Fitting an antibody to a charged and nonpolar surface of a DtxR-type domain

A surface that mixes small nonpolar side chains with charges of both signs poses a double problem. A binder must cover the valines and proline closely, yet offer a partner to any glutamate, lysine or arginine that it shields from water. The site considered here, on the HTH dtxR-type domain-containing protein from Hornefia, spread such a mixture across helices, strands and loops. The binder was an antibody Fv.

Target sequence: MKLTSSHLKYLLAIYEIAKETPEVSSSGIARKLSVSKPSVSTMLVSLQERGFLVKERYGKVHLTDSGYQIARRISENVDTLVDNLPKTGLALTSGEIHAIACIVATEMPDKNFTSV

Starting design: VH: EVKLHQSGAELVNPGASVKISCKAPGYFLKIFYIEWVKQRPGHGLEWIGEILAYKGEINYNEKFKDKATFTADTSSNTAYMQLSSLTSDDSAVYYCAKTFGLYWGQGTTVTVSS VL: DIELTQSPSSMYASLGERVTITCKASQDIDDELNWFQQKPGKSPKTLIYHSVILMDGVPSRFSGSGSGQDYSLIISSLEFEDMGIYYCLQLYSLPNTFGGGTKLELK

Predicted starting complex, target first:
């Protein structure tokens, strides 16, 4: 079963939030991704049924070991892109570099991800 | 496909206990809340409570905390509800459910003899 | 506990008719409401979660709407297989609670 780019964007978002705060919330995910609450709910159900996260009561979200491994791999790709995008000669701010890296890393062909 | 499979019907005496099982085929029982629900004609549906095995979280409806006890065996992907001190009011169909009521078991009928 | 009041408690409808069933919560439940169907002798089958999201495999004639305290399940064109009892379930706070049900019968 193939993960979509939306799945990867959510896993990366949860991973990044978890680095900054002790709790990851559904509302925090919605704010970070600028998406609606129903969109978050749909995606959290999909990711949980695939075994990548646990949704707890009161909106708390935790990555499973499988979810963490995928998110970490995406995050490593983001770091690689951040290091290399300035070398292209494009006139990008550091904020733009990170945003573009996240888009590319989550839109790349899904060669390394499988459903659990 | 994911299906919840419950143990079979029980005919039991007043004052006895019964243990109902709910098996989730597959591998991830411990990462889902398994919820328990009681259904009686004329009394509708009542949420008994839930268990999330990976952190040992159990939430009981206060109405049932002295009646129901939840356990889980993650190695067998099976959740259990034990009902104690059975009375005729405990005669009902009991369901397990997963993922905040999205998926339901087939139900277990418990009949407490009069 | 949050009380859910369903209306109507029972109804008759014709094939092809648009059917609307309502569920009113005693407080704002922030769209944390599911709809499920139960046929005689069968287990519940969830149709809609988070007030508006259709479960996979549920016909597109089913939809949900509402917010705050007031929610609706809509069947755009009733089919014979839609007969049964419909319930709402709130997941906003513990204990989770159910509506009283709406029995849908063919006219």
């Amino acid at each position: 079963m193939k993960l979509t780019s939306s799945h990867l964007k959510y896993l990366l978002a949860i991973y990044e939030i978890a680095k900054e705060t002790p709790e990851v919330s559904s509302s925090g995910i919605a704010r970070k991704l600028s998406v609606s609450k129903p969109s978050v709910s749909t995606m959290l159900v999909s990711l949980q049924e695939r075994g990548f996260l646990v949704k707890e009561r009161y909106g708390k979200v935790h990555l499973t070991d499988s979810g963490y491994q995928i998110a970490r791999r995406i995050s490593e790709n983001v770091d690689t892109l951040v290091d290399n995008l300035p070398k292209t000669g494009l006139a990008l701010t550091s904020g733009e570099i990170h945003a573009i890296a996240c888009i590319v890393a989550t839109e790349m062909p899904d060669k390394n991800f499988t459903s659990v | 496909e994911v299906k919840l499979h419950q143990s079979g019907a029980e005919l039991v005496n007043p004052g006895a206990s019964v243990k109902i099982s709910c098996k989730a085929p597959g591998y991830f029982l411990k990462i889902f809340y398994i919820e328990w629900v009681k259904q009686r004609p004329g009394h509708g549906l009542e949420w008994i409570g839930e268990i999330l095995a990976y952190k040992g979280e159990i939430n009981y409806n206060e109405k049932f905390k002295d009646k129901a006890t939840f356990t889980a065996d993650t190695s067998s992907n099976t959740a259990y509800m034990q009902l104690s001190s059975l009375t005729s009011d405990d005669s009902a169909v009991y369901y397990c459910a997963k993922t905040f009521g999205l998926y339901w078991g087939q139900g277990t009928t418990v009949t407490v003899s009069s | 506990d949050i009380e859910l009041t369903q209306s109507p408690s029972s109804m008759y409808a014709s094939l092809g008719e648009r059917v609307t069933i309502t569920c009113k919560a005693s407080q704002d439940i922030d769209d944390e409401l599911n709809w499920f169907q139960q046929k005689p002798g069968k287990s519940p089958k969830t149709l809609i979660y988070h007030s508006v999201i259709l479960m996979d495999g549920v016909p597109s004639r089913f939809s949900g709407s509402g917010s705050g305290q007031d929610y609706s399940l809509i069947i755009s064109s009733l089919e014979f297989e839609d007969m049964g009892i419909y319930y709402c379930l709130q997941l906003y706070s513990l204990p989770n609670t159910f509506g009283g049900g709406t029995k849908l019968e063919l006219k």

Binder residues are marked HC for the heavy chain or LC for the light chain and numbered sequentially along each, while residues without a chain label belong to the target. All structures and outcomes were computed, and none was measured in an experiment. Each variant was built on the best design so far, called the current lead, and compared with it.

The first variant carried HC K55S, removing a lysine that lay against target E56 and formed a salt bridge with it. The edit was predicted to be tolerated, with no clear change, and the starting design remained the current lead. Serine only grazed E56. The salt bridge apparently contributed little, as often happens when water competes for both charges.

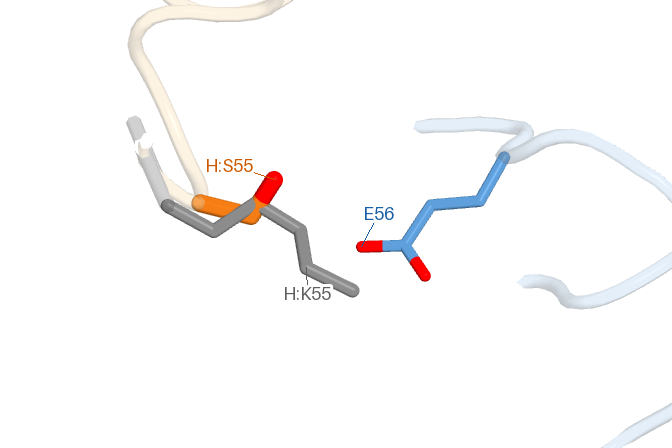
HC K55S is shown beside target E56, with the old side chain in gray, the new one in orange and the target in blue. Dashes in these pictures mark polar contacts in a single prediction; some don't hold up in repeat predictions, and the text doesn't count them.

HC Y33N was combined with LC L94E. The tyrosine had rested on target E56 and R57 and hydrogen-bonded to the R57 backbone, while the leucine also touched R57. The result was a large predicted loss. No reliable binding arrangement emerged, so new contacts could not be assigned. Glutamate might seem a natural partner for arginine, but the two edits together probably removed packing that a charge could not replace.

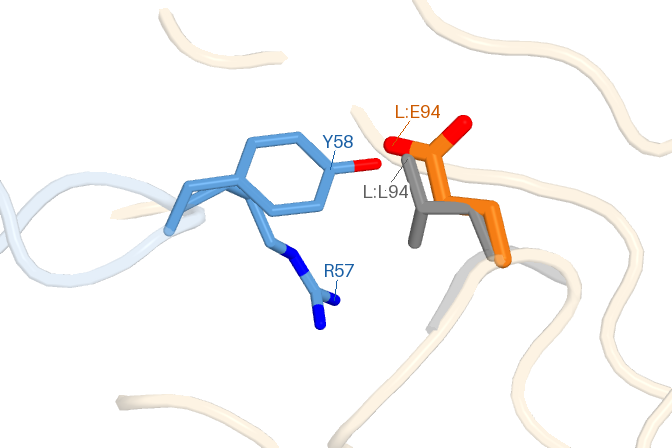
LC L94E is shown near target R57 and Y58, with the variant laid onto the earlier design's pose.

HC T99N replaced a threonine in the third heavy-chain binding loop, CDR-H3, that hydrogen-bonded to target E49. The edit was predicted to stabilize the complex, and this variant became the current lead. Asparagine itself only brushed V45 and Q48, but HC F28 now met target R50, and the backbone of LC L91 hydrogen-bonded to R57. The benefit may therefore have come from a resettling of the wider interface.

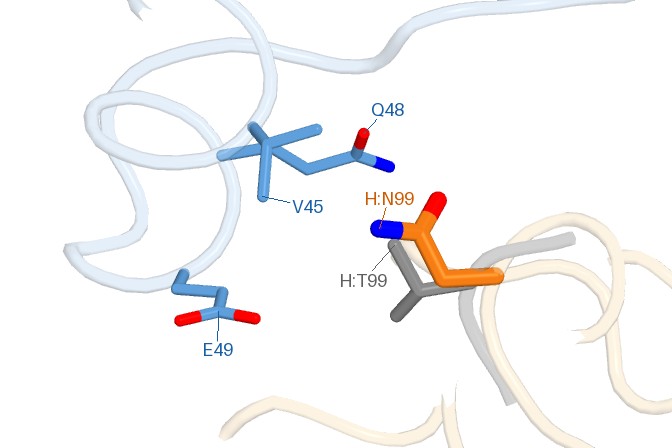
HC T99N is shown with target V45, Q48 and E49.

The next variant joined HC L102Q, LC I53V and LC Y92W. The leucine had covered target V45, the isoleucine had met P38, and the tyrosine had scarcely reached Y58. This design was expected to be a much weaker binder. Valine kept P38 and tryptophan remained marginal, but glutamine nearly lost V45. Elsewhere, HC F28 left R50 and LC H50 left P38, although HC E35 gained a salt bridge to R57. Poorer nonpolar coverage of the helical surface was a plausible cause.

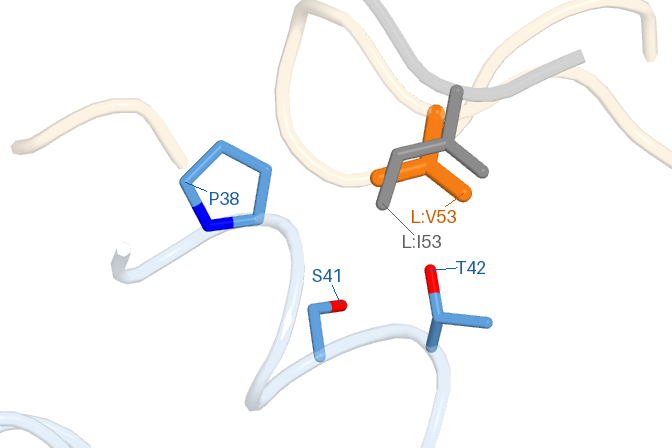
LC I53V is shown with target P38, S41 and T42.

HC F32H and HC N99L changed a phenylalanine lying on target Q48 and E49 and an asparagine that skimmed V45 and Q48. Together they were predicted to be severely damaging. Histidine retained only Q48, while leucine pressed against Q48 and E49. HC L52 lost V54, and LC L91 lost its hydrogen bond to R57. Moving bulk from one loop to another may have shifted how the antibody sat.

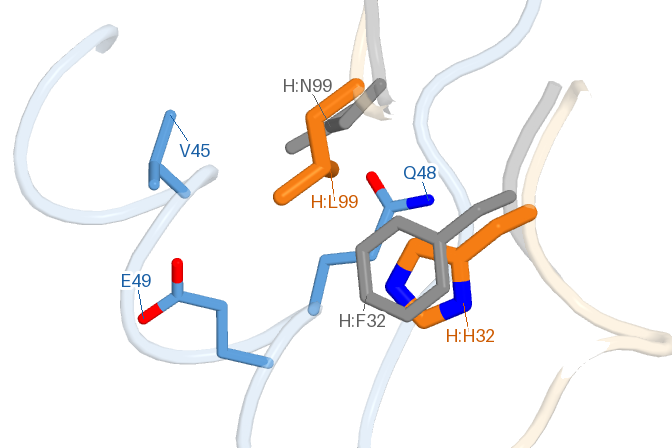
HC F32H and HC N99L are shown with target V45, Q48 and E49.

HC F28S and HC Y33I both replaced rings in CDR-H1. The phenylalanine had touched target E49, R50 and G51, and the tyrosine had held E56 and R57, including the R57 backbone. A large predicted loss followed, and the antibody could not be placed with confidence. Neither replacement offered a broad aromatic face, and the isoleucine side chain could not hydrogen-bond, although the share of each edit remained unknown.

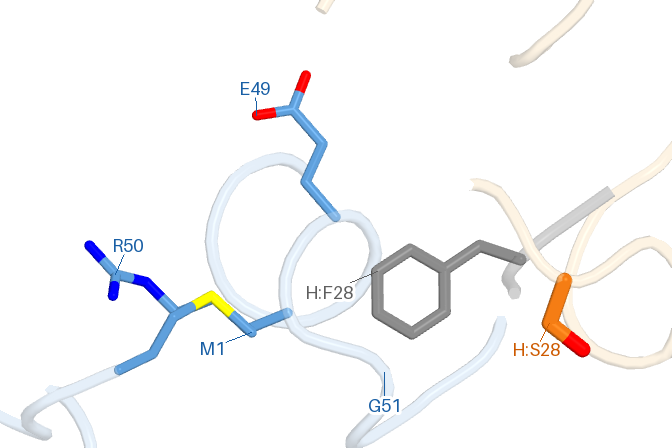
HC F28S is shown with target M1, E49, R50 and G51.

HC Y54W was paired with LC Y92D. In the current lead, the heavy-chain tyrosine lay on target V54 and the light-chain tyrosine only grazed Y58. The pair gave a predicted gain, and both edits were carried forward. Tryptophan spanned V54 and T64, aspartate stayed at the fringe of Y58, and HC F28 picked up target V116. Wider coverage by the indole ring was a reasonable explanation, but it was not separated from the effect of the added charge.

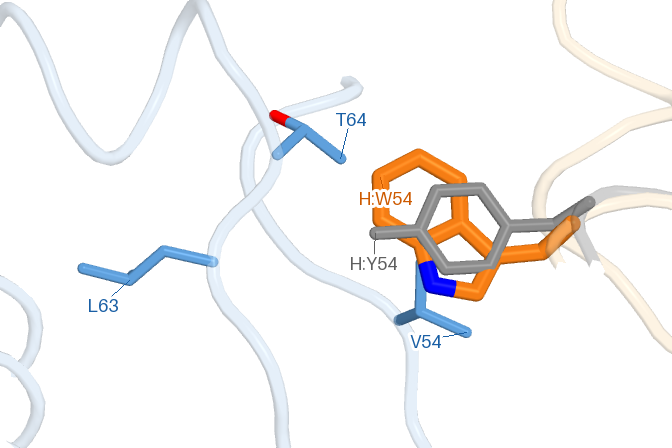
HC Y54W is shown with target V54, L63 and T64.

Another variant contained HC F32I, HC N99Y and LC Y49R. The phenylalanine had covered target Q48 and E49, which the asparagine touched lightly, and the light-chain framework tyrosine had rested on V45. The combination was predicted to destabilize the complex greatly and yielded no dependable structure. Loss of the phenylalanine ring, crowding at HC position 99 and a charge beside nonpolar V45 were all possible causes.

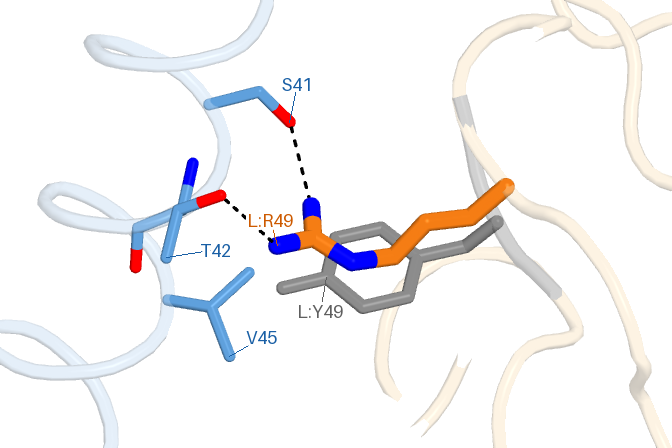
LC Y49R is shown with target S41, T42 and V45.

HC I31N, HC F32L and HC N59Q were made together. The isoleucine had nestled against target Q48, G51 and V54, with its backbone hydrogen-bonded to Q48. The phenylalanine had met Q48 and E49, and the asparagine had hardly reached R57. The predicted loss was large. With no trustworthy placement to inspect, suspicion fell mainly on the adjacent CDR-H1 edits, which altered close packing.

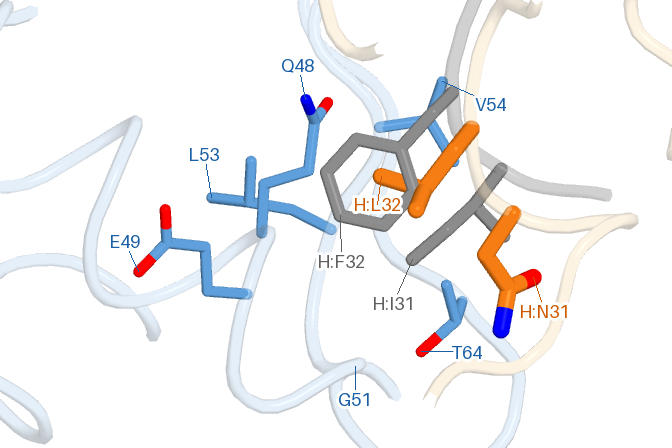
HC I31N and HC F32L are shown with target Q48, E49, G51, L53, V54 and T64.

HC I31L and HC Y33H exchanged the isoleucine on target Q48, G51 and V54 for its isomer, and the tyrosine on E56 and R57 for a smaller ring. The variant was expected to be a weaker binder. Leucine kept the backbone hydrogen bond to Q48 and touched G51, V54 and T64, whereas histidine reached E56 alone. Losing the hold on R57 may have outweighed a new hydrogen bond between HC N99 and Q48.

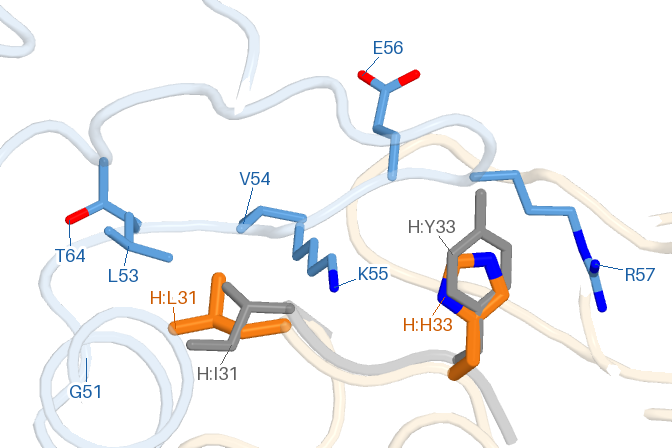
HC I31L and HC Y33H are shown with target G51, L53, V54, K55, E56, R57 and T64.

HC I31R changed only the isoleucine that lay against target Q48, G51 and V54. It was predicted to be severely damaging. Arginine nevertheless kept the backbone bond to Q48, touched G51, V54 and T64, and added a hydrogen bond to the G51 backbone. These contacts did not explain the loss. One possibility was the cost of drawing a charged group out of water without an acidic partner.

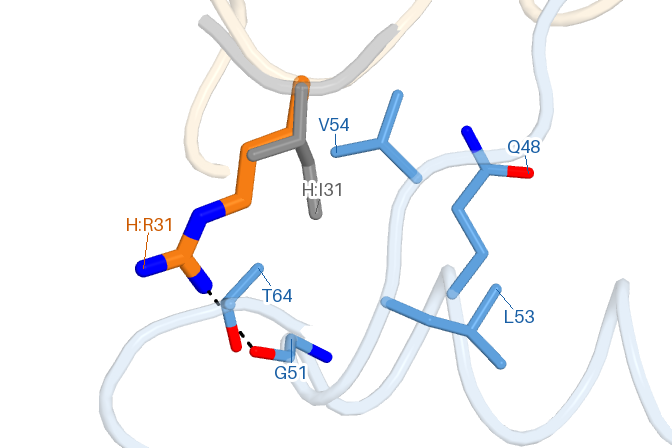
HC I31R is shown with target Q48, G51, L53, V54 and T64.

HC G56D and HC G101A accompanied LC N96D. Neither glycine had made a persistent target contact, while the asparagine hydrogen-bonded to R57. The set was predicted to be advantageous, and all three edits entered the current lead. LC D96 formed a salt bridge with R57, the new heavy-chain residues still had no steady partner, and HC F28 lost V116. Charge pairing could have helped, but so could replacing flexible glycines, which can stiffen loops without touching the target.

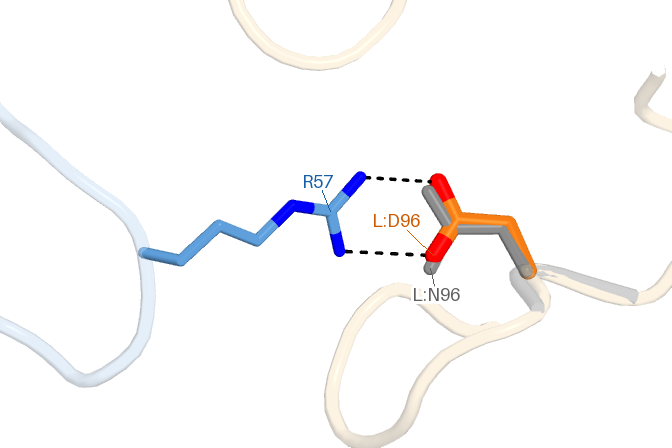
LC N96D is shown with target R57.

HC K55E and HC L102F altered the lysine paired with target E56 and the leucine resting on V45. The outcome was a predicted loss. Glutamate now put a negative charge near E56, and although phenylalanine kept V45, HC Y103 lost its hydrogen bond to E49 and LC I53 left S41. Since serine had been tolerated at HC position 55, repulsion or the bulkier ring was a likelier cause than the missing salt bridge.

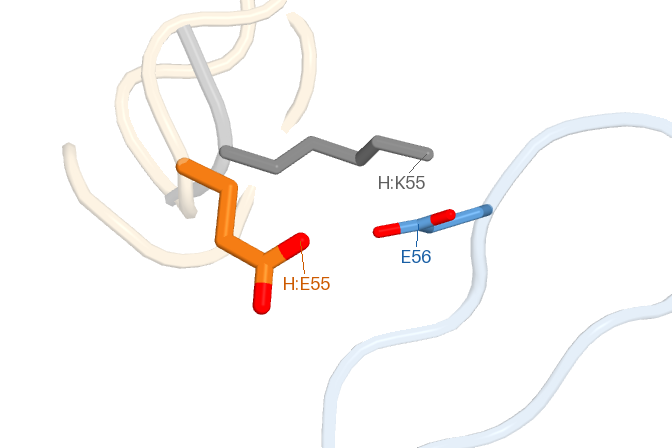
HC K55E is shown with target E56.

HC K55S and LC I53V were combined with the reversion LC D96N. The lysine and aspartate had formed salt bridges with target E56 and R57, respectively, and the isoleucine had touched P38 and S41. Predicted stability was essentially unchanged, and the current lead was retained. Hydrogen bonds replaced both salt bridges, valine kept P38, LC Y49 reached S41, and HC L52 reached E56. Neutral polar partners apparently sufficed here, which cautioned against crediting the earlier gain to LC D96 alone.

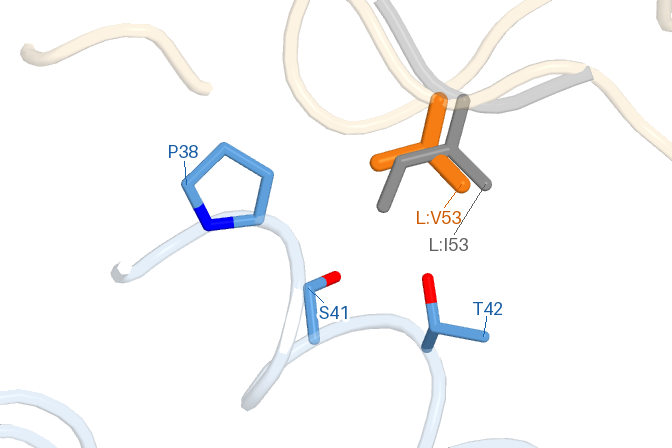
LC I53V is shown beside target P38, S41 and T42.

HC Y27W enlarged a CDR-H1 ring that made glancing contact with target E49. The edit was predicted to be tolerated but offered no clear gain and was not kept. Tryptophan made no lasting contact, suggesting that this position lay too far toward the rim for extra surface to matter.

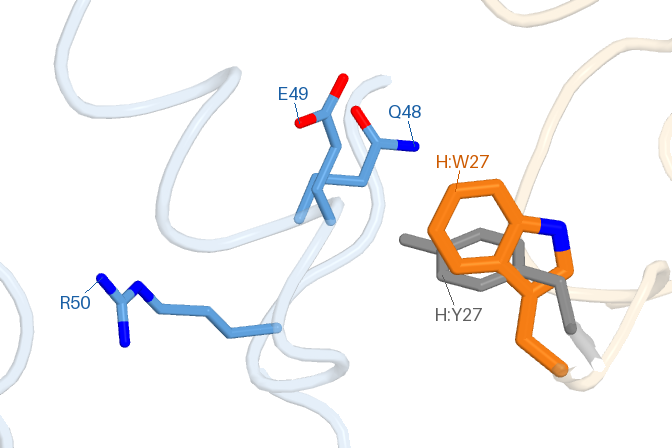
HC Y27W is shown with target Q48, E49 and R50.

HC N99L, HC F100D and LC L94F formed the next variant. The asparagine had brushed target Q48, the phenylalanine had lain against target K55 and R57, and the leucine had flanked R57. These edits were predicted to destabilize the complex severely, and its geometry became uncertain. Lysine and arginine have hydrocarbon stems as well as charged tips, so aspartate may have been a poor substitute for the ring covering them. Either accompanying edit could also have contributed.

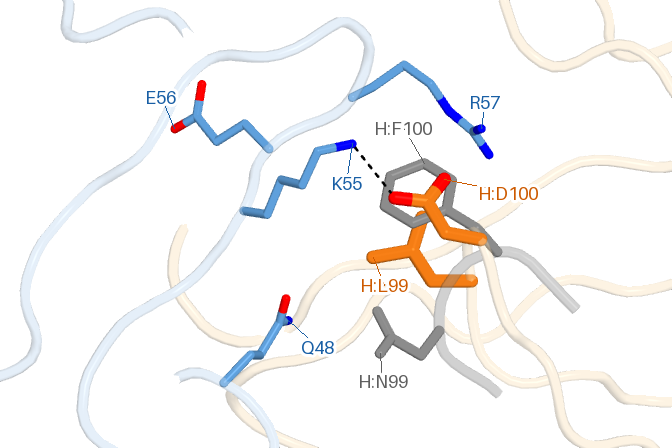
HC F100D and HC N99L are shown with target Q48, K55, E56 and R57.

HC I31M and LC L94F replaced the isoleucine on target Q48, G51 and V54 and the leucine beside R57 with other nonpolar residues. A much weaker binder was expected. Methionine kept G51, V54 and the backbone bond to Q48, and phenylalanine still met R57, but HC W54 moved from T64 to target H62. Such modest changes did not readily account for the size of the loss, though they hinted that shape mattered as well as hydrophobicity.

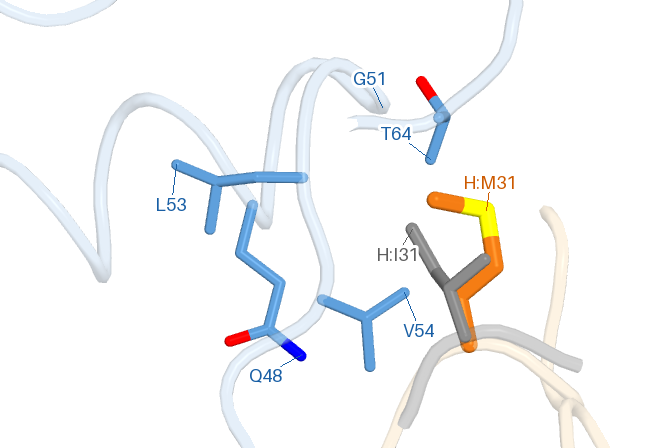
HC I31M is shown with target Q48, G51, L53, V54 and T64.

HC F32P was combined with LC V52L and LC L91P. The phenylalanine had covered target Q48 and E49, the valine had touched P38, and the leucine backbone had hydrogen-bonded to R57. The variant showed a large predicted loss. Both light-chain positions kept their contacts, but HC P32 met V54 instead. HC I31 lost its backbone bond to Q48, HC Y33 its packing against R57, and HC L52 its contact with V54. Proline may have distorted CDR-H1 beyond what new contacts from HC E35, HC W54 and HC N99 could offset.

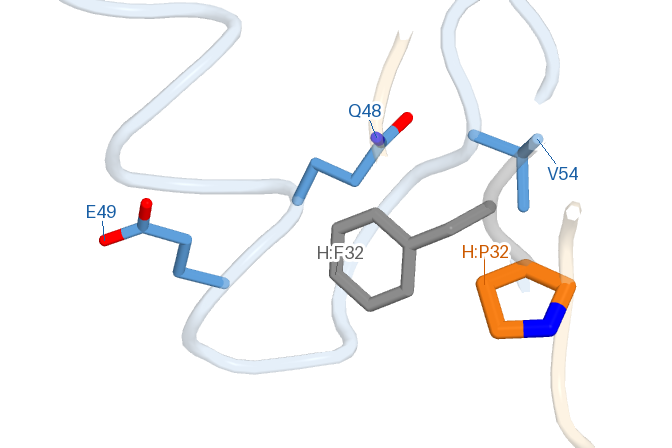
HC F32P is shown with target Q48, E49 and V54.

The best design overall carried HC Y54W, HC G56D, HC T99N and HC G101A together with LC Y92D and LC N96D. It showed a large predicted gain over the starting design, and its interface was modelled with confidence.

Final design: VH: EVKLHQSGAELVNPGASVKISCKAPGYFLKIFYIEWVKQRPGHGLEWIGEILAWKDEINYNEKFKDKATFTADTSSNTAYMQLSSLTSDDSAVYYCAKNFALYWGQGTTVTVSS VL: DIELTQSPSSMYASLGERVTITCKASQDIDDELNWFQQKPGKSPKTLIYHSVILMDGVPSRFSGSGSGQDYSLIISSLEFEDMGIYYCLQLDSLPDTFGGGTKLELK

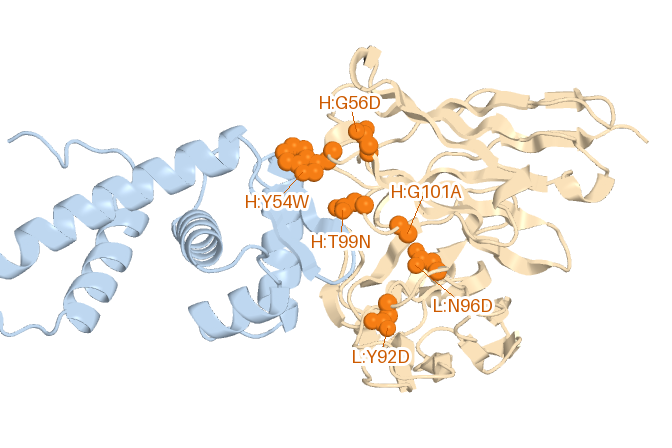
The whole final complex is shown with the target in pale blue, the binder in pale orange and the side chains that differ from the start as orange spheres.

The predictions favored a closely fitted CDR-H1, with branched, nonpolar HC I31 against target Q48, G51 and V54, aromatic HC F32 over Q48 and E49, and HC Y33 supplying both a ring and a hydrogen bond at E56 and R57. Around R57, they favored packing from HC F100 and LC L94 alongside polar partners: HC E50, the LC L91 backbone, and aspartate or asparagine at LC position 96. The preferred design also covered V54 and T64 with HC W54, V45 with HC L102 and LC Y49, and P38 with CDR-L2, and it kept a small polar asparagine at HC position 99.

The predictions allowed more freedom at HC Y27 and HC K55, although an acid at the latter, facing target E56, was part of a disfavored variant. The clearest single edit to avoid was arginine at HC position 31. Combinations that replaced the central aromatic rings, reshaped the nonpolar side chains or traded their packing for polar groups also fared poorly. On this surface, the predictions favored adding charge partners only where the close packing around them was preserved.